# Fitting a nanobody to an RNase H domain

A lysine, with its long hydrocarbon stem and charged tip, stands out from a leucine-rich, largely helical patch on our target, the RNase H type-1 domain of the Pol-related polyprotein from mouse intracisternal A-particle MIA14. The binder is a 119-residue nanobody.

Target sequence: LKNGIVVYTDGSKTGIGAYVANGKVVSKQYNENSPRMVECLVVLEVLKTFLEPLNIVSDSCYVVNAVNLLEGGWSDKPSSRVANIFQQIQLVLLSRSPVYITHVRAHSGLPTSAPWLSGNDLADKATSGGCS

Starting nanobody: QLQLVETGGGLVKPGGSLRLSCVVSGFTSSNAYDAWVRQAPGKELEWVSSIRPDSGSSYYEDSVKGRFTISTDNAKNTLYLQMSSLKPEDTAVYYCARVDFDEPPSLYWGQGTQVTVSS

Folding the sequences together gives this model.
């Protein structure tokens, strides 16, 4: 989105999820031990926190593909913890301004200003690049 | 338990105006935002407008900018959507919603109110 803010999201297997917005890092402990699911919870937090047009950047193809499917109206029956998280994301996406989500690869030693991104690049334009 | 009830729908001619109200009852968190979402017959849900009460910032879908105004009255626990210059394509059921940042459920919906714009 041309006028949207950019927010980077990430999750860890220890349950810590984080996002970076305007150079500031926010982290939170979630009751979840899958990095993918922790990052989905971070995405949900970001969607509820920033109501302006929003660009979310993630290095997880799983998270990017899931959010894109949910924006397209895909829904799952709430039969598991995973399905409940996705249903909440879908419902929030319906109640706010447009959101774009973009995949990037974390690569090489290019520095970043965000501590939770340290040791990784903001983006890598590898030939296989995007999420399908 | 949080409940949202929409009122103010009806039949109106093109170019007309309506004001929708959404009364929120039950305990509410100060850490939330409100929205209007609509569904035209046979169509998918479409976001219309949102407002964050802490900042007063409001956001509108492109086709309603300049015609619709979202607002709140905290004394009455009421969300409003002022609609003007109504067009036939605005015909839909309008739902209010509240997104709560506290646990547990994040999203509450009303039952909806019908708006019909027709000659």
């Amino acid at each position: 989105l041309k006028n949207g803010i950019v927010v980077y999201t990430d999750g860890s297997k220890t349950g810590i999820g984080a996002y970076v917005a305007n150079g500031k890092v926010v982290s939170k402990q979630y009751n979840e031990n899958s990095p993918r699911m922790v990052e989905c919870l971070v995405v949900l937090e970001v969607l509820k926190t920033f109501l302006e047009p929003l660009n979310i950047v993630s290095d997880s193809c799983y998270v990017v593909n899931a959010v894109n499917l949910l924006e397209g109206g895909w829904s799952d029956k709430p039969s598991s913890r995973v399905a409940n998280i996705f249903q909440q994301i879908q419902l929030v996406l319906l109640s706010r301004s447009p959101v774009y989500i973009t995949h990037v690869r974390a690569h090489s030693g290019l520095p970043t200003s965000a501590p939770w991104l340290s040791g990784n690049d903001l983006a890598d334009k590898a030939t296989s690049g995007g999420c399908s | 338990q949080l409940q949202l009830v929409e009122t103010g729908g009806g039949l109106v001619k093109p170019g007309g105006s309506l004001r929708l109200s959404c009364v929120v009852s039950g305990f509410t968190s100060s850490n939330a935002y409100d929205a209007w979402v609509r569904q035209a017959p046979g169509k998918e849900l479409e976001w219309v407008s949102s407002i964050r009460p802490d900042s007063g910032s409001s956001y509108y879908e492109d086709s309603v900018k300049g015609r619709f105004t979202i607002s709140t009255d905290n004394a009455k626990n009421t969300l409003y959507l002022q609609m003007s210059s109504l067009k036939p394509e605005d015909t839909a059921v309008y739902y209010c919603a509240r997104v709560d940042f506290d646990e547990p459920p994040s999203l509450y919906w009303g039952q909806g109110t019908q708006v019909t714009v027709s000659s």

That lysine is the target's Lys48, and the nanobody's third binding loop, CDR3, lies against it. CDR1, CDR2 and the framework gather around target Leu51 and Ser95. Numbering runs sequentially along each chain and follows no antibody scheme. Every structure and effect on binding described here comes from computation, not experiment.

## Ser106Lys

Q: Does Ser106Lys make a stronger binder, a weaker one, or no difference?

A: A weaker one, by prediction. In CDR3, Ser106 hydrogen-bonds to target Lys48 and Gln88. With lysine there, the complex cannot be modelled reliably, so lost hydrogen bonds and repulsion from Lys48 are only possible explanations. The starting design stays.

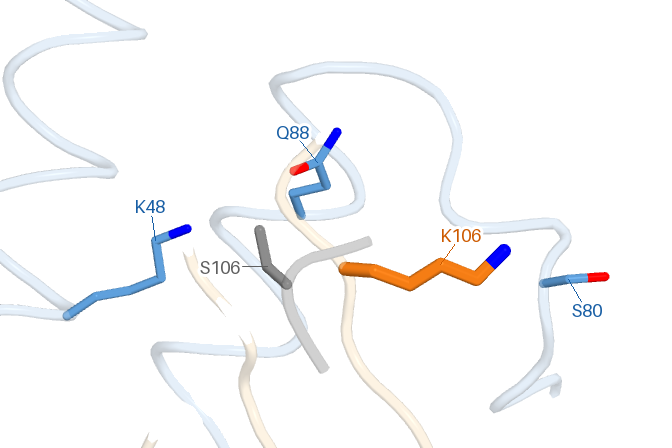
Ser106Lys with target Lys48, Ser80 and Gln88, showing the old side chain in gray, the new in orange and target residues in blue. Only one of the repeated predictions is pictured each time, with dashes for its possible hydrogen bonds; only those that persist from model to model count as bonds in the text.

## Leu107Pro

Q: What does Leu107Pro do to binding?

A: It strengthens predicted binding. Leu107 of CDR3 rests against target Leu91, while proline reaches both Leu91 and Val92. Its compact ring may suit this hydrophobic helix face and also stiffen the loop. The substitution is kept.

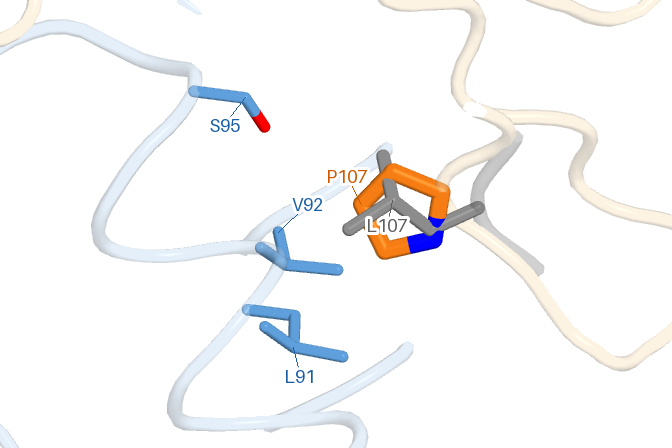
Leu107Pro with target Leu91, Val92 and Ser95.

## Pro53Leu and Ser58Ala

Q: Is Pro53Leu with Ser58Ala a neutral change for binding?

A: No, it is computed to be slightly beneficial. Neither CDR2 position keeps a consistent contact with the target before or after, so the contacts do not explain the gain. Both substitutions carry forward.

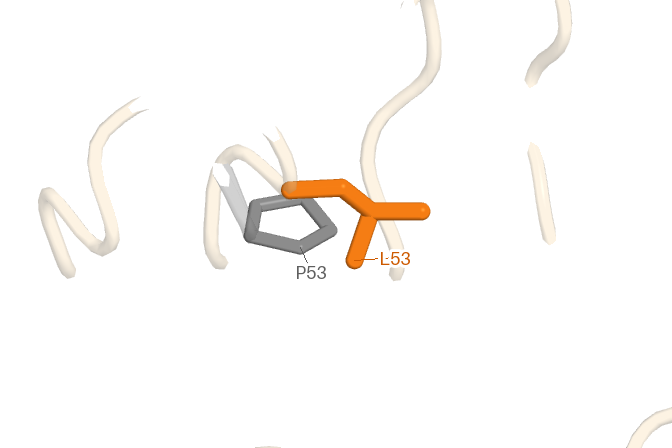
Pro53Leu, with no target residue near enough to draw.

## Phe101Leu

Q: Will the target be bound less tightly after Phe101Leu?

A: No, the prediction is tighter binding. Phe101 in CDR3 lies against target Lys48 and Thr49. Leucine gives up Thr49, stays against Lys48 and adds a backbone hydrogen bond to it.

The backbone of binder Glu103 now bonds to Lys48 too, and framework Leu45 and Trp47 gain contacts with target Leu94 and Pro98, respectively. The smaller side chain may let the loop settle around the lysine. This candidate becomes the best design so far.

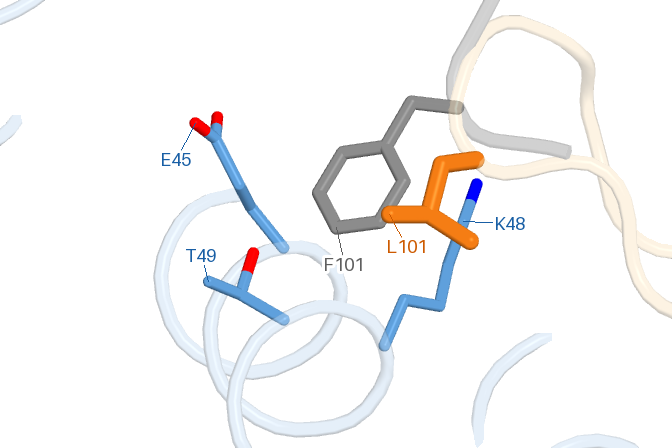
Phe101Leu with target Glu45, Lys48 and Thr49.

## Pro105Val and Ser106Lys

Q: Are Pro105Val and Ser106Lys together likely to hurt the interaction?

A: No, they are expected to help slightly. Pro105 in CDR3 touches target Leu44, Gln88 and Val92. Valine trades Leu44 for Lys48 and Leu91 and adds a backbone hydrogen bond to Gln88, plausibly using the amide hydrogen that proline lacks.

Binder position 106 now only grazes target Leu91, as either serine or lysine. With the serine's earlier hydrogen bonds already gone, lysine may be easier to accept. Both substitutions are kept, and neither can take sole credit.

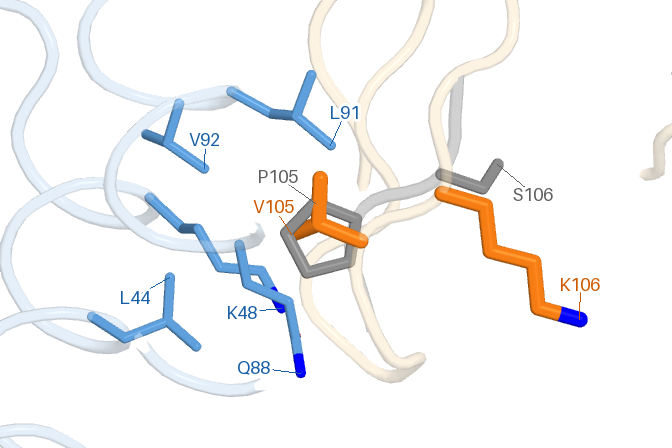
Pro105Val and Ser106Lys with target Leu44, Lys48, Gln88, Leu91 and Val92.

## Ala58Ser and Val105Pro

Q: Where does Ala58Ser with Val105Pro belong: stronger binder, weaker binder, or no change?

A: Weaker binder, as modelled. Binder position 58 still has no lasting target contact. Proline at 105 exchanges target Lys48 for Leu44 and loses the backbone bond to Gln88. The framework gains contacts with target Trp74, Ser75 and Leu94 but loses Pro98. The missing hydrogen bond may matter, although the paired substitutions leave the cause open. Neither is kept.

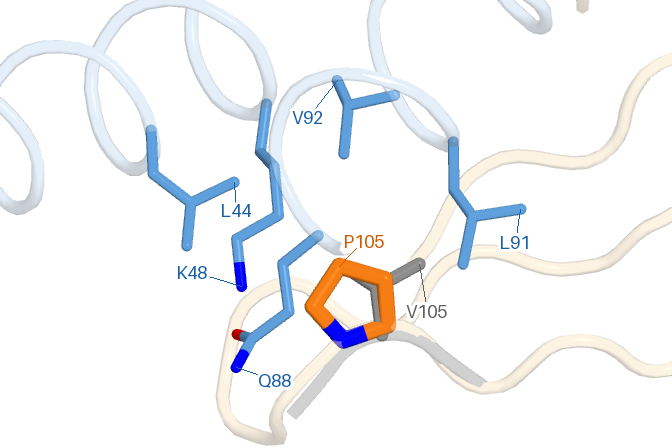
Val105Pro with target Leu44, Lys48, Gln88, Leu91 and Val92.

## Pro107Tyr

Q: How does Pro107Tyr affect binding?

A: It greatly weakens predicted binding. Proline here touches only target Leu91, while tyrosine also reaches Leu94 and Ser95. Yet binder Val99 and Asp100 lose their contacts with target Lys48, and the hydrogen bonding of binder Tyr33 and Arg52 shifts. The bulky ring seems to gain local contact at the expense of the rest of CDR3. Proline stays.

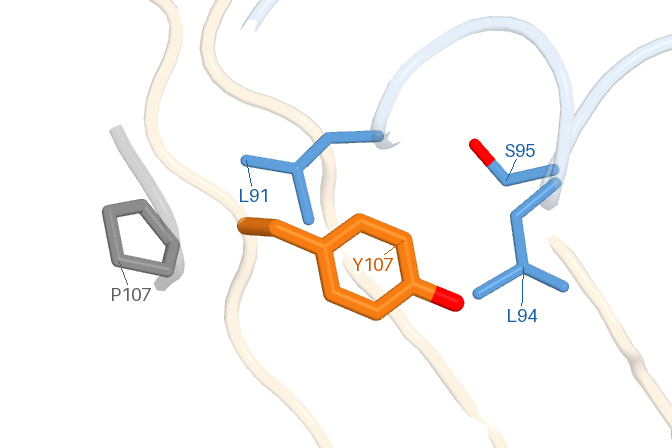
Pro107Tyr with target Leu91, Leu94 and Ser95.

## Ser50Trp and Leu101Trp

Q: Are Ser50Trp and Leu101Trp together neutral for binding?

A: No, they are predicted to be highly detrimental. Ser50 in CDR2 hydrogen-bonds to the backbone of target Ser95, and Leu101 in CDR3 holds target Lys48. With two tryptophans, no trustworthy binding arrangement emerges. Crowding at either position is plausible, and the candidate is dropped.

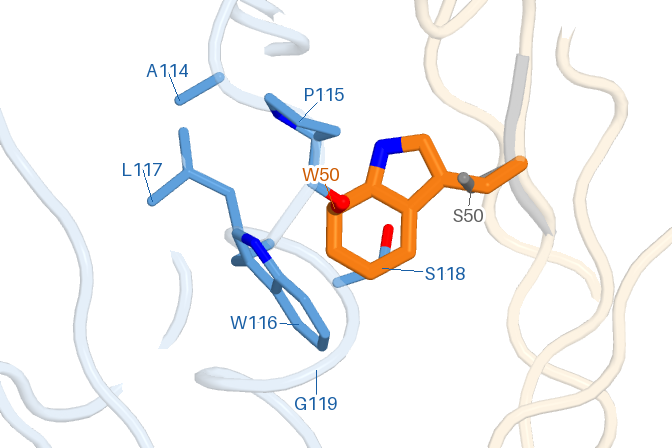
Ser50Trp, with the old binder overlaid on the new pose, near target Ala114, Pro115, Trp116, Leu117, Ser118 and Gly119.

## Ala58Ser and Leu101Phe

Q: Will the target be held less tightly after Ala58Ser and Leu101Phe?

A: Yes, less tightly in the model. Binder position 58 again forms no stable contact. Phenylalanine keeps leucine's packing and backbone bond with target Lys48, but binder Glu103 loses its own bond to that lysine. A new salt bridge from binder Asp62 to target Lys2 does not rescue the candidate. The result fits the earlier preference for leucine, though Ala58Ser may contribute. Both are discarded.

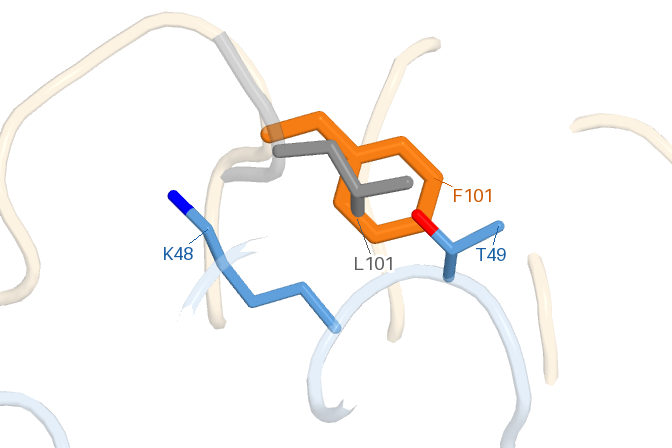
Leu101Phe with target Lys48 and Thr49.

## Asp100Glu and Val105Ala

Q: Is Asp100Glu with Val105Ala likely to harm the interaction?

A: Yes, the expected harm is large. Glutamate preserves the backbone bond from binder position 100 to target Lys48. Alanine, however, only brushes target Lys48 and Gln88, giving up valine's contacts with Leu91 and Val92 and its bond to Gln88. Binder Leu101 also loses its bond to Lys48. Lost packing is a likely cause, but the glutamate cannot be cleared. Neither carries forward.

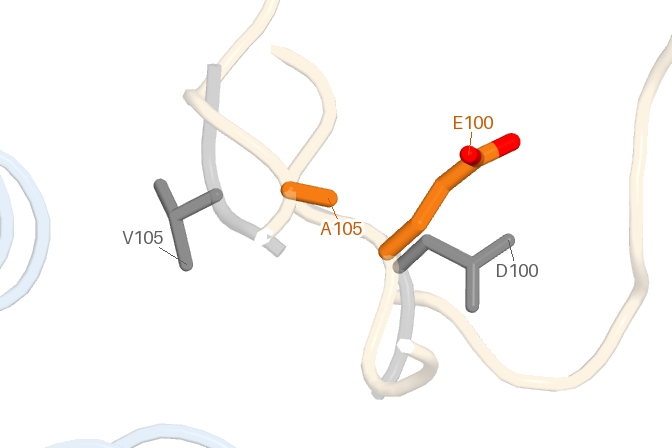
Val105Ala and Asp100Glu, with the old binder overlaid on the new pose and no target residue near enough to draw.

## Tyr59His and Pro104Thr

Q: Do Tyr59His and Pro104Thr give a stronger binder, a weaker binder, or no change?

A: A weaker binder is predicted. Histidine in CDR2 meets target Leu51 and Glu52 as tyrosine does, and CDR3 position 104 makes only glancing contact either way. Binder Lys106 gains a hydrogen bond to target Gln87, but binder Arg52 and Leu101 lose theirs to Thr49 and Lys48, and binder Val105 slips off Lys48. Removing proline may loosen the loop, though either substitution could be responsible. The best design so far stands.

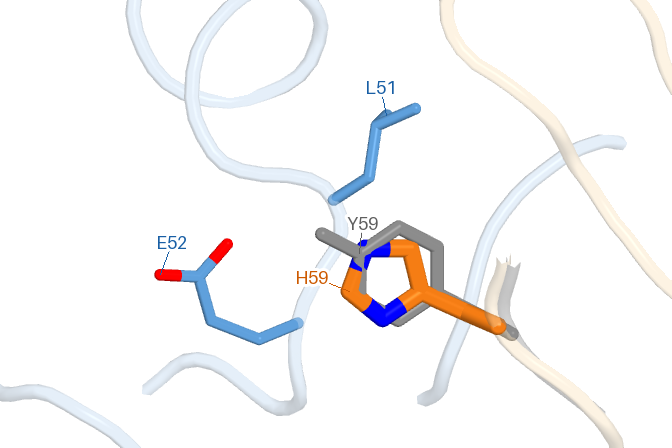
Tyr59His with target Leu51 and Glu52.

## Leu101Asp

Q: What happens to binding with Leu101Asp?

A: Computed binding weakens sharply. Aspartate keeps the backbone bond to target Lys48 and replaces leucine's packing with a salt bridge. However, both it and binder Glu103 sit near the negatively charged target Glu45, and binder Asp100 loses its bond to Lys48. Repulsion and lost hydrophobic contact probably outweigh the new charge pair. Leucine stays.

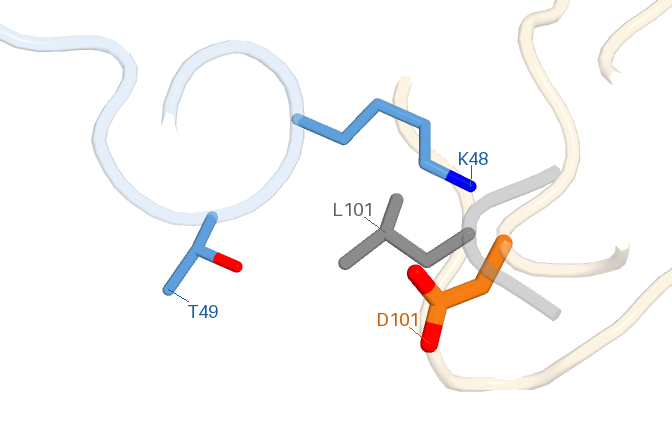
Leu101Asp with target Lys48 and Thr49.

## Ala35Gln

Q: Is Ala35Gln neutral as far as binding goes?

A: No, it is predicted to be very detrimental. Ala35 in CDR1 sits against target Ser95, and the glutamine candidate cannot be placed on the target with confidence. There may be room for little more than a methyl group. Alanine stays.

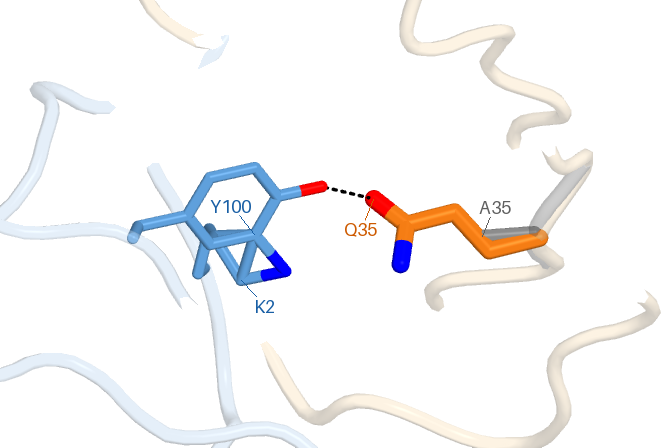
Ala35Gln, with the old binder overlaid on the new pose, near target Lys2 and Tyr100.

## Glu103Asp

Q: Will the target be bound less tightly after Glu103Asp?

A: Yes, according to the prediction. Glu103 in CDR3 bonds to target Lys48 through its backbone, whereas the shorter aspartate forms a salt bridge with target Lys28. Binder Asp100 and Leu101 also lose their bonds to Lys48, and Val105 loses its packing there. The new pairing may draw the loop out of place. Glutamate stays.

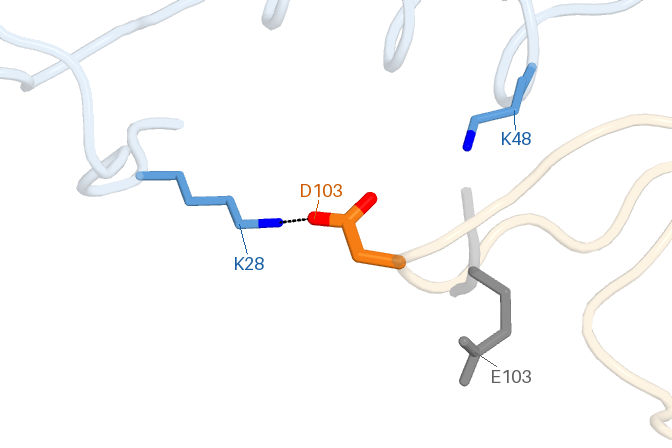
Glu103Asp with target Lys28 and Lys48.

## What this target wants from a binder

The best design overall combines Pro53Leu, Ser58Ala, Phe101Leu, Pro105Val, Ser106Lys and Leu107Pro. It is predicted to bind far better than the start, with a confidently modelled interface.

Final nanobody: QLQLVETGGGLVKPGGSLRLSCVVSGFTSSNAYDAWVRQAPGKELEWVSSIRLDSGSAYYEDSVKGRFTISTDNAKNTLYLQMSSLKPEDTAVYYCARVDLDEPVKPYWGQGTQVTVSS

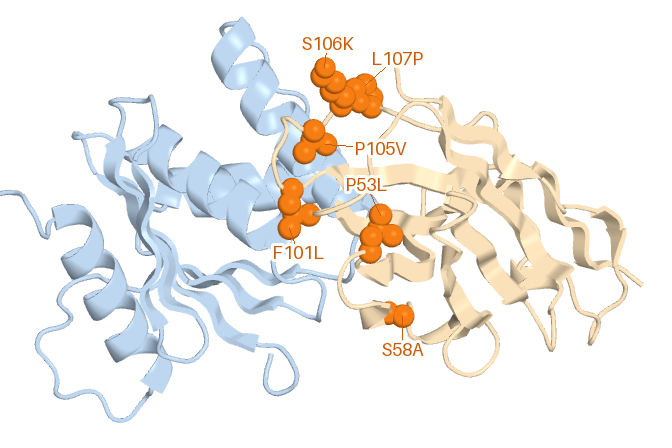
The whole final complex, with the target in pale blue, the binder in pale orange and side chains that differ from the start as orange spheres.

The predictions favor a CDR3 that surrounds target Lys48 with backbone hydrogen bonds from Asp100, Leu101 and Glu103, supported by packing from Val99. They also favor moderately sized nonpolar side chains: leucine at 101 against target Lys48, proline at 107 against Leu91 and, on evidence from paired substitutions, valine at 105 spanning Lys48, Gln88, Leu91 and Val92.

Around target Ser95, the modelled interface uses the binder's small Ala35 and Ser50 alongside aromatic Tyr33 and Trp47. Binder Arg52 and Tyr59 cover target Leu51, and framework Leu45 meets Leu94.

The predictions disfavor bulk at binder positions 35 and 107, and possibly 50, as well as aspartate at 101 or 103. An added contact or salt bridge appears to be a poor trade when it disturbs the loop's hold on target Lys48.